# Designing a minibinder against Lactobacillus SecB

An arginine on a strand of the target marks this binding site, offering a positive tip to acidic side chains and a long stem to nonpolar ones. The target is the protein-export chaperone SecB from Lactobacillus, or possibly one domain of it, and the binder is a 63-residue helical miniprotein. All structures and binding effects here are model predictions, not experimental results.

Target sequence: MDTDKNKSVFQFTNPELIRSVFIANENYHAEKGKEFKMNVEPNAEEPEDINDKERCARVTLSVNNFDLTSKSIDDVLDGKPYMVFITMGATFKWNKNDIKSKDEKNFLKVNAASLLLGYIRPLLAELTGMSKFNTQCIPFIDFSNMPKSNMDN

Starting binder: SREEMIKQLRKEIIKYKNEADRLIRKIKENKGKDEDLDTFLKHDLILTRIIIEILAKMLKAAQ

Computed backbone of the complex, before any changes:
């Protein structure tokens, strides 16, 4: 018997790794110790109806340390311990009653992207931890719009 | 074989050049619309060009 208890605001397909590029900078000197910028870039496709009650959308999240002026591997590596570009994606599904149409883009770019980031964080930590440089932490992203979940264990 | 590897590398280079063309079109279509998408597409294009560079270096080394 269903008691209308806590329900998932959304469901999602098993996240898939789309891109994983990591190149260590053998010429980088650890004494520089400077912070480097990590881009965290969500992309949400236009939602579509599945049926009378449900909608879905593809969400992709890229984490990279590229600059918009980068033209080559050497450009990305310059002054950095490594080049990294990780992209993961999944299809998210929700009930029309749970997420209003005007809120869908924010939900996808914040909540769905935050979930994908949870899958990328361990990959990034593993890759950077195996290099001769310090493990890199992904910058904090605001999860205030997400349903309560196990984001940090 | 070496020849099969060279043939495959050329095929992959074409694939990524086509992907770069698709990304360029998407960036144009998004012009003036979604700034987050614009940045996403531009970084994706840079990565695609870097992949082409890597493949071209591998092809040169294989020849």
């Amino acid at each position: 018997m269903d008691t209308d208890k806590n329900k998932s605001v959304f469901q999602f397909t098993n996240p898939e790794l789309i891109r994983s590029v990591f190149i260590a900078n053998e010429n980088y000197h650890a004494e520089k110790g400077k912070e480097f910028k990590m881009n965290v870039e969500p992309n949400a496709e236009e939602p579509e109806d599945i049926n009378d009650k449900e909608r879905c959308a593809r969400v992709t999240l890229s984490v990279n340390n590229f600059d918009l002026t980068s033209k080559s591997i050497d450009d990305v590596l310059d002054g950095k311990p490594y080049m990294v570009f990780i992209t993961m994606g999944a299809t998210f599904k929700w009930n029309k009653n749970d997420i209003k149409s005007k809120d869908e883009k924010n939900f996808l770019k914040v909540n769905a992207a935050s979930l994908l980031l949870g899958y990328i964080r361990p990959l990034l930590a593993e890759l950077t931890g195996m290099s001769k440089f310090n493990t890199q932490c992904i910058p904090f992203i605001d999860f205030s719009n997400m349903p309560k979940s196990n984001m940090d264990n | 074989s070496r020849e099969e590897m060279i043939k495959q590398l050329r095929k992959e280079i074409i694939k990524y050049k086509n992907e770069a063309d698709r990304l360029i079109r998407k960036i144009k279509e998004n012009k003036g619309k979604d700034e987050d998408l614009d940045t996403f597409l531009k970084h994706d294009l840079i990565l695609t060009r870097i992949i082409i560079e890597i493949l071209a270096k591998m092809l040169k080394a294989a020849q």

The starting binder lays its second helix across SecB. Binder D34 and D36 pair with target K109 at one end, while binder I50 and I54 meet target I73 at the other. In between, the arginine, target R19, forms salt bridges with binder E19 and D44. Each round mutates the best design so far, called the parent, and is compared with it. Mutations always refer to the binder.

## Round 1: K57R

Binder K57, late in helix 2, has no lasting contact with SecB. With arginine in its place, predicted binding is essentially unchanged. The arginine finds no steady partner either, which probably explains the result, although binder T39 now rests against target E41. The parent keeps its lysine.

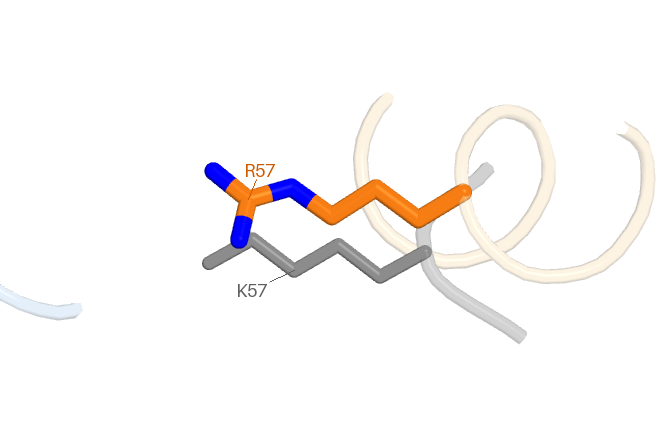
K57R, with the old side chain in gray and the new one in orange; target residues, blue in other close-ups, are too distant to be drawn. Throughout, dashed lines are the polar contacts of just the one model drawn; some don't hold up in repeat predictions, and the text doesn't count them.

## Round 2: T39K+D44W

Both positions lie in helix 2, where T39 grazes target E41 and D44 forms a salt bridge with target R19. The double mutant is neither a better nor a poorer predicted binder, and is set aside. The lysine still only brushes E41, the tryptophan lies against R19, and binder H43 loses contact with target F85. An aromatic ring against arginine may compensate for the missing salt bridge, but the two mutations cannot be judged separately.

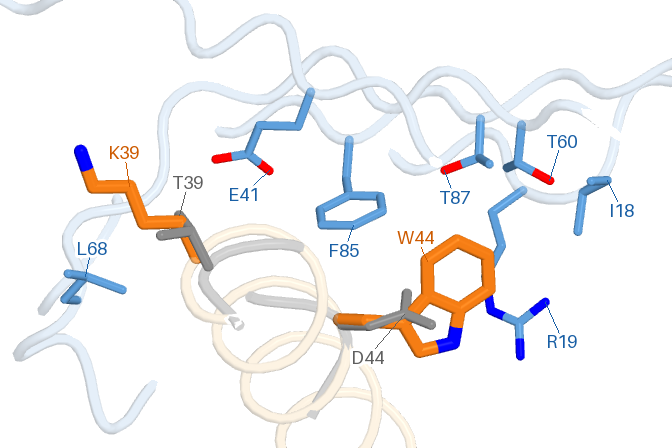
T39K+D44W, with target residues including R19, E41, L68 and F85.

## Round 3: T48V

Valine replaces T48, a helix 2 residue with no stable target contact. The result is a better predicted binder and becomes the parent. V48 just reaches target R19, while binder F40 gains target T87 and binder I50 loses target M83. Exchanging a hydroxyl for a methyl may help the helix settle against SecB, though so light a contact does not clearly explain the gain.

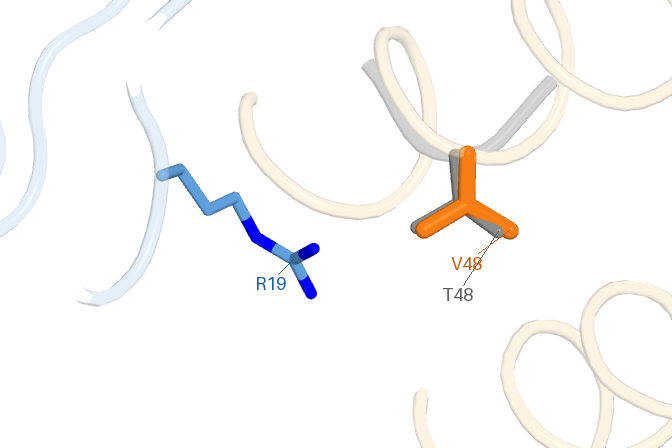
T48V beside target R19.

## Round 4: D34Q

D34, in the loop before the binder's second helix, forms a salt bridge with target K109. Glutamine here reduces predicted binding, so aspartate stays. The mutant cannot be placed reliably on SecB, leaving its contacts unknown. A neutral amide cannot form the salt bridge, and that pairing plausibly helps locate this end of the binder.

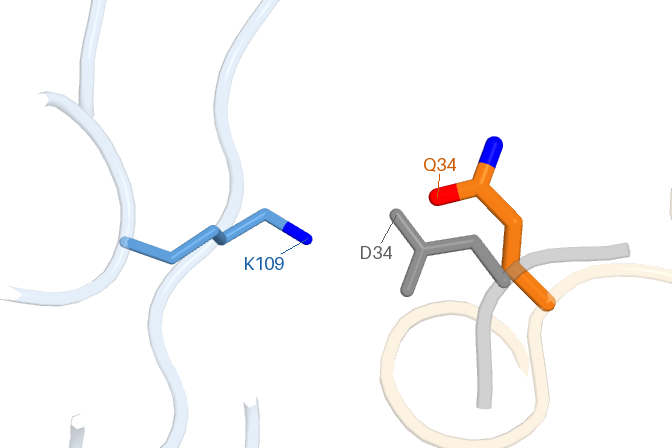
D34Q with target K109.

## Round 5: D44I

This mutation puts isoleucine in place of the helix 2 aspartate that pairs with target R19. Predicted binding is greatly reduced, and the parent stands. No dependable bound arrangement emerges. Isoleucine has neither aspartate's charge nor the aromatic face of the tryptophan in round 2, so it may lack a good way to engage the arginine.

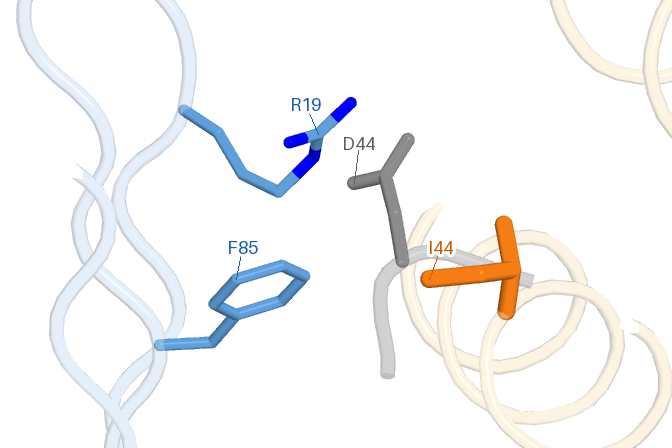
D44I with target R19 and F85.

## Round 6: D36K

Lysine reverses the charge of D36, which sits early in helix 2 and pairs with target K109. Predicted binding stays about the same, and the mutation is not kept. K36 has no steady partner, and binder F40 slips off target T87. This parent seems able to spare the salt bridge, perhaps because binder D34 still holds K109.

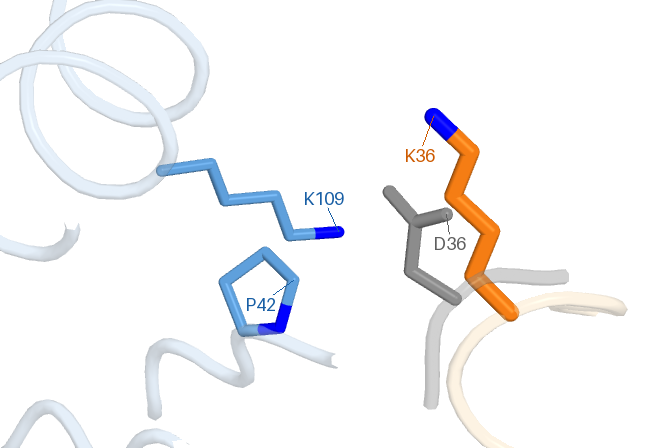
D36K with target P42 and K109.

## Round 7: H43N

H43, in helix 2, hydrogen-bonds to target E41 and packs against that residue and target F66, L68 and F85. The asparagine variant is a far poorer predicted binder and is discarded. Its position on SecB is too uncertain to describe. Asparagine can still form hydrogen bonds, but it is probably too small to replace a ring among these side chains.

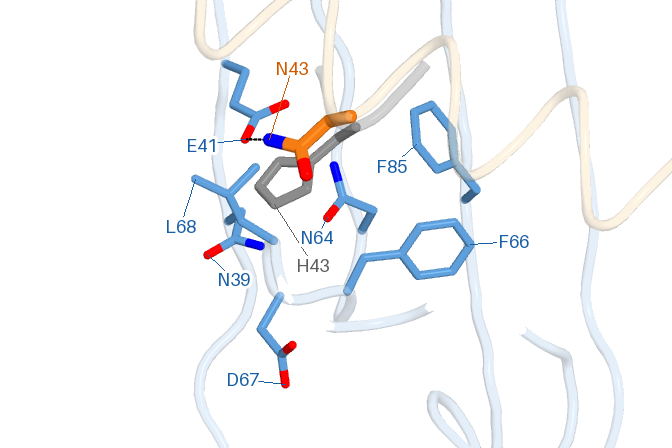
H43N, with target residues including E41, F66, L68 and F85.

## Round 8: F40T

Threonine replaces F40, whose ring extends from helix 2 over target strand residues E41, N43, T60, S62 and T87. Predicted binding is reduced, so phenylalanine remains. T40 only skims target E41 and P42. Binder I50 regains target M83, but the salt bridges from binder E19 and D36 disappear, as does the contact of binder L37 with target N43. The broad ring likely both covers the strands and steadies its neighbors.

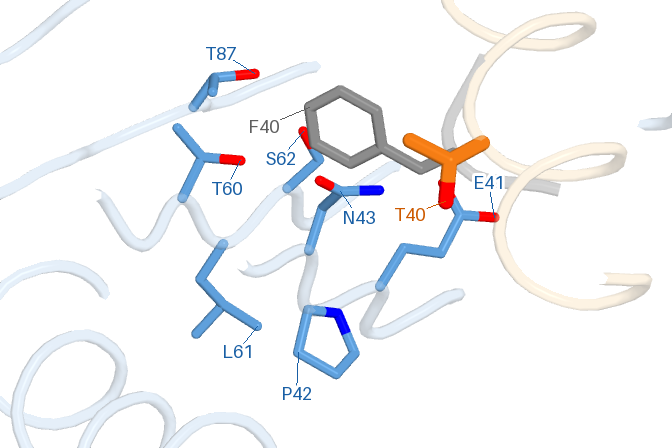
F40T, with target residues including E41, N43, T60, S62 and T87.

## Round 9: E19Y

E19 reaches from binder helix 1 to form a salt bridge with target R19. Changing it to tyrosine makes no appreciable difference to predicted binding, and the parent is retained. Y19 hydrogen-bonds to the same arginine. The charge at this position appears dispensable, possibly because binder D44 already provides one.

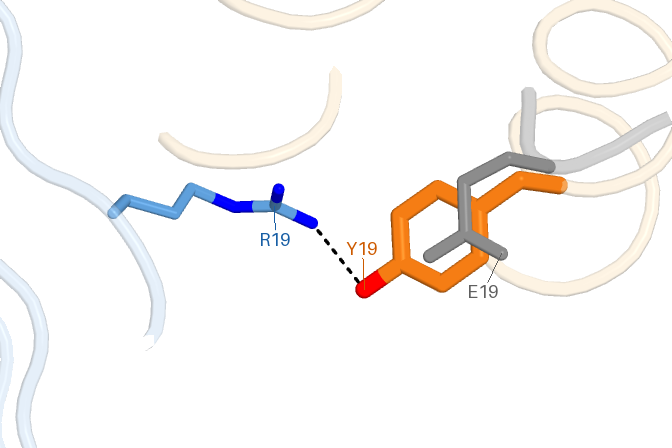
E19Y beside target R19.

## Round 10: H43Y

Tyrosine replaces the histidine that hydrogen-bonds to target E41 and sits among target F66, L68 and F85. Predicted binding is improved, and H43Y is carried forward. Y43 keeps those packing partners, extends to target N39, N64 and D67, and makes its hydrogen bond to N39. Binder E53 also meets target S72, while binder F40 loses target T87. The longer aromatic side chain seems to fill the site more fully, with a polar partner for its hydroxyl.

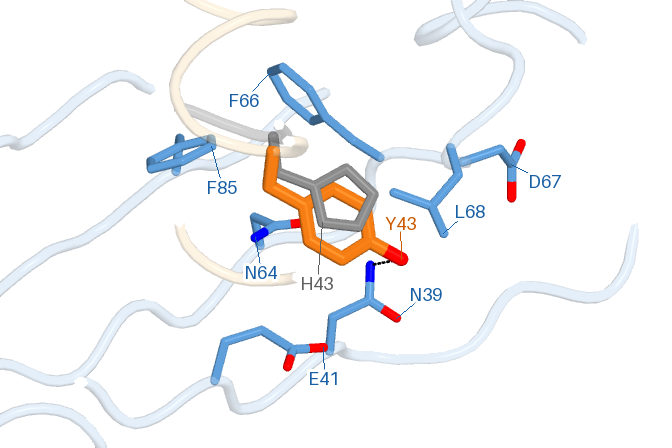
H43Y among target N39, E41, N64, F66, D67, L68 and F85.

## Round 11: K33M

K33 lies in the binder's loop and makes no persistent contact with SecB. Methionine leaves predicted binding about where it was and is not adopted. It finds no lasting partner either, suggesting that this side chain contributes little to the interface.

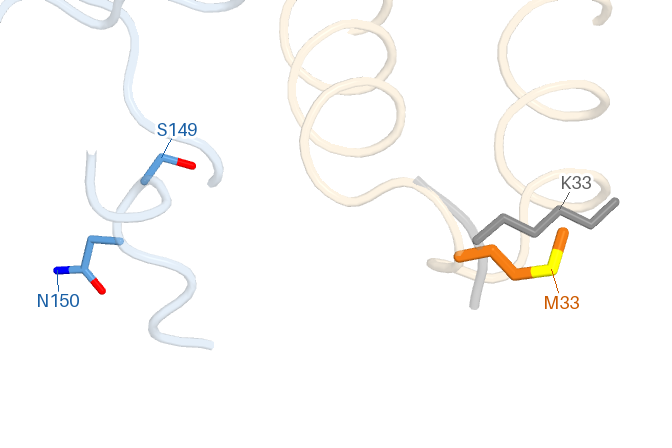
K33M with target S149 and N150.

## Round 12: L37K

L37, near the start of helix 2, rests against target N43. With lysine there, the design is a better predicted binder and becomes the parent. K37 keeps the N43 contact, and binder F40 gains target L61 and T87. Meanwhile, binder D36 approaches the similarly charged target E41, binder I50 leaves target F66 and I73, and binder E53 leaves target S72. These mixed changes give no simple explanation. Lysine may suit the spot because its stem can pack while its charge complements nearby target E45, though no salt bridge appears at this stage.

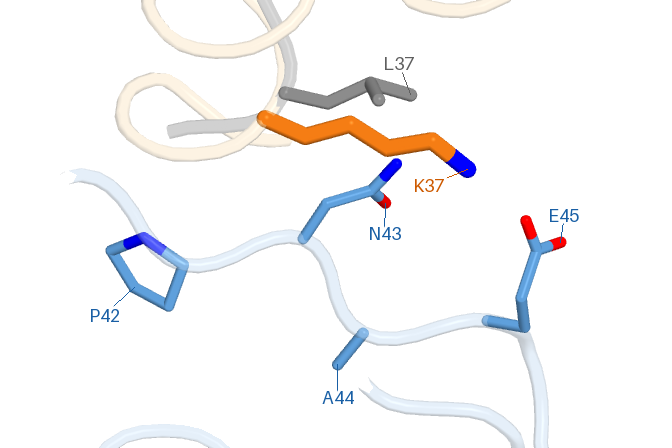
L37K with target P42, N43, A44 and E45.

## Round 13: D36K

The charge reversal returns on the current parent, where D36 touches target P42, pairs with target K109 and lies near target E41. This time predicted binding is sharply reduced, and aspartate is retained. K36 hydrogen-bonds to the P42 backbone but brings its positive charge close to K109.

The binder shifts, losing the salt bridges from its E19 and D34 and the contact of its K37 with target N43. Binder T39 picks up target L68, and binder I50 regains target F66 and I73. Given round 6, the cost seems to depend on context: with lysine now at binder position 37, another positive charge may be harder to accommodate.

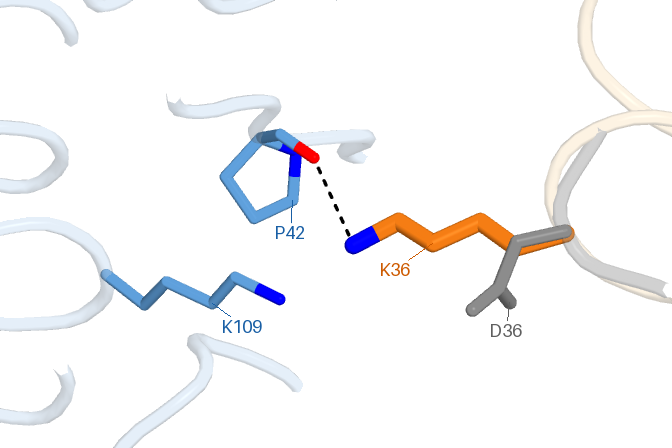
D36K with target P42 and K109, the old binder laid onto the new pose.

## Round 14: E19L+K42R

E19 in helix 1 pairs with target R19, and K42 in helix 2 lightly touches target L68. Mutating both leaves predicted binding effectively unchanged, so neither mutation is kept. The leucine only grazes R19, and the new arginine does the same with L68. As in round 9, the helix 1 salt bridge looks optional, although the two mutations could offset each other.

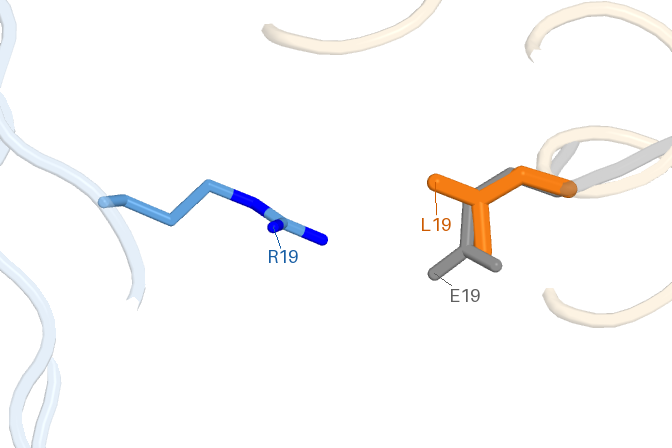
E19L beside target R19.

## Round 15: Y43I

Isoleucine replaces the tyrosine that hydrogen-bonds to target N39 and contacts target E41, N64, F66, D67, L68 and F85. This gives a much poorer predicted binder, and tyrosine stays. I43 retains only the nonpolar partners F66, L68 and F85. Binder I50 recovers target F66 and I73, but binder D36 and K37 lose their packing with target P42 and N43, respectively. Together with the asparagine result, this suggests that the site favors a ring bearing a polar group over polarity or hydrophobicity alone.

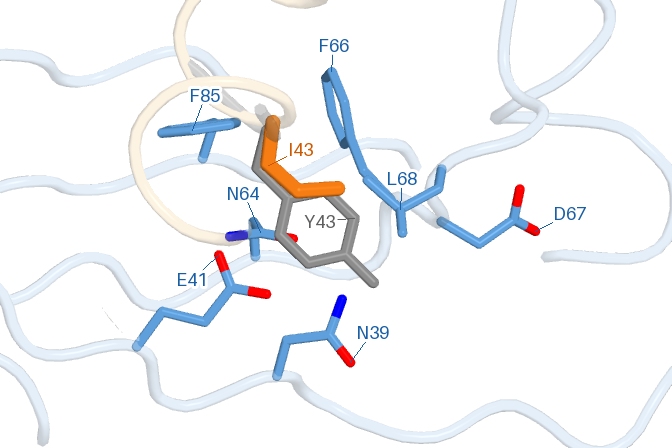
Y43I, with target residues including N39, E41, F66, L68 and F85.

## Round 16: E12Q+I46L

E12 in helix 1 has no steady contact with SecB, whereas I46 in helix 2 lies against target F66, L68 and S70. Together the mutations improve predicted binding, and both enter the parent. Q12 remains without a partner, and L46 keeps F66 and S70. Binder I50 gains target I73 and V76 while leaving K71, and binder E53 regains target S72. Binder Y43 loses target D67, and binder D36 is no longer close to the negative charge of target E41. Leucine's different branching may seat the helix better, but neither mutation is tested alone, so the credit belongs to the pair.

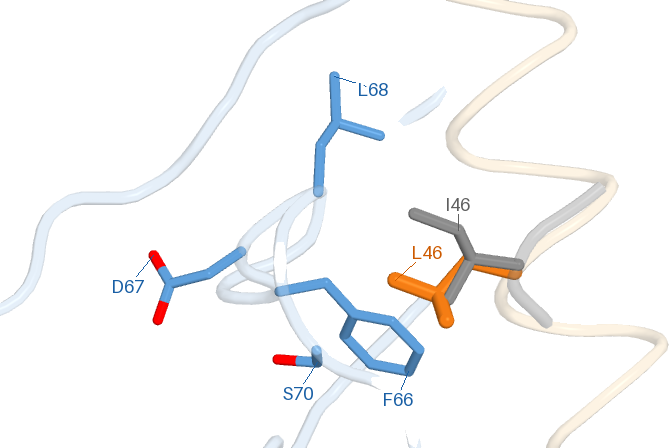
I46L with target F66, D67, L68 and S70.

## Round 17: I54M

I54, toward the far end of helix 2, packs against target I73. Predicted binding is reduced with methionine, which is dropped. M54 makes only glancing contact with I73. Binder L46 gains target L68, but binder L47, I50 and E53 lose target R19, V76 and S72, respectively. Compact, branched isoleucine probably supports this end of the interface better than a flexible chain does.

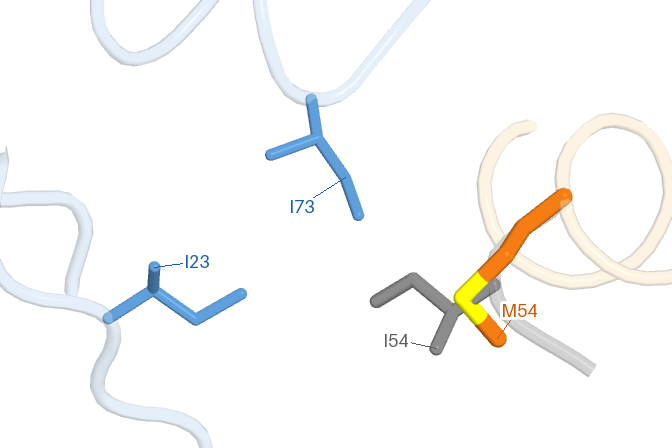
I54M with target I23 and I73.

## Round 18: D44Q

Glutamine takes the place of D44, the helix 2 partner in a salt bridge with target R19. The mutant is a far poorer predicted binder, so the parent is kept. Q44 hydrogen-bonds to target R19, S62 and T87 and touches F85, while binder K37 loses target N43 and binder F40 loses target L61 and T87. Neutral hydrogen bonds apparently do not make up for the lost charge pairing and packing. Like isoleucine, glutamine also lacks the aromatic face that may have helped tryptophan.

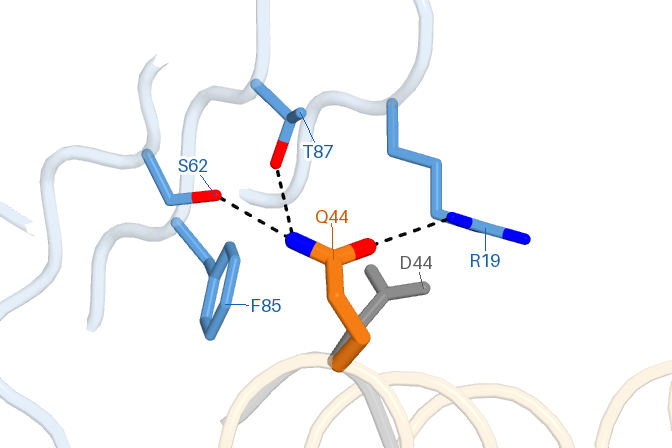
D44Q with target R19, S62, F85 and T87.

## Final design: E12Q+L37K+H43Y+I46L+T48V

The best design overall comes from round 16: SREEMIKQLRKQIIKYKNEADRLIRKIKENKGKDEDKDTFLKYDLLLVRIIIEILAKMLKAAQ

It is a far better predicted binder than the starting design, and its interface is modelled with confidence. Helix 2 supplies most of the contacts, which now include a salt bridge from binder K37 to target E45 and a hydrogen bond from binder E53 to the backbone of target I73.

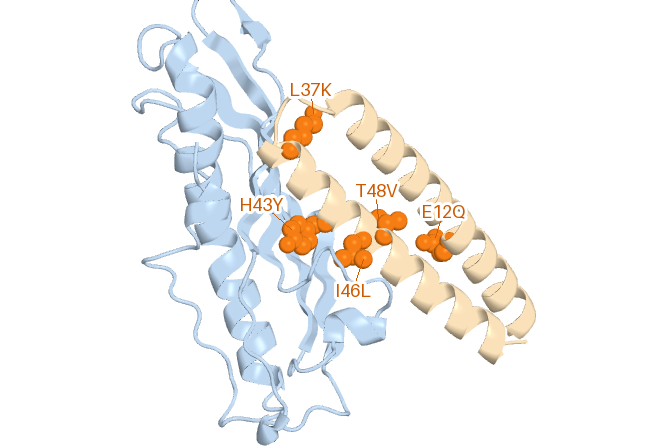
The whole final complex, with SecB in pale blue, the binder in pale orange and side chains that differ from the start as orange spheres.

## What SecB wants from a binder

The predictions favor an aromatic center: phenylalanine at binder position 40 to cover the target strands, and tyrosine at 43 to pack among target F66, L68 and F85 while reaching N39. Smaller, nonaromatic replacements fare worse at both. Aspartate is favored at binder position 44, facing target R19. Isoleucine and glutamine are very costly there, and tryptophan is tolerated in the one pairing tried.

Near the binder's loop, the models prefer aspartates at 34 and 36 for target K109, and lysine at 37 beside target N43 and E45. They argue against neutralizing position 34 or adding lysine at 36 in the later design. Farther along, binder L46, L47, I50 and I54 form a nonpolar surface for target V21, F66, I73 and V76, with isoleucine preferred to methionine at 54 and valine to threonine at 48. Leucine 46 is supported only alongside E12Q, and L47 and I50 only by their contacts. The substitutions tried at binder positions 19, 33 and 57 make little difference to predicted binding.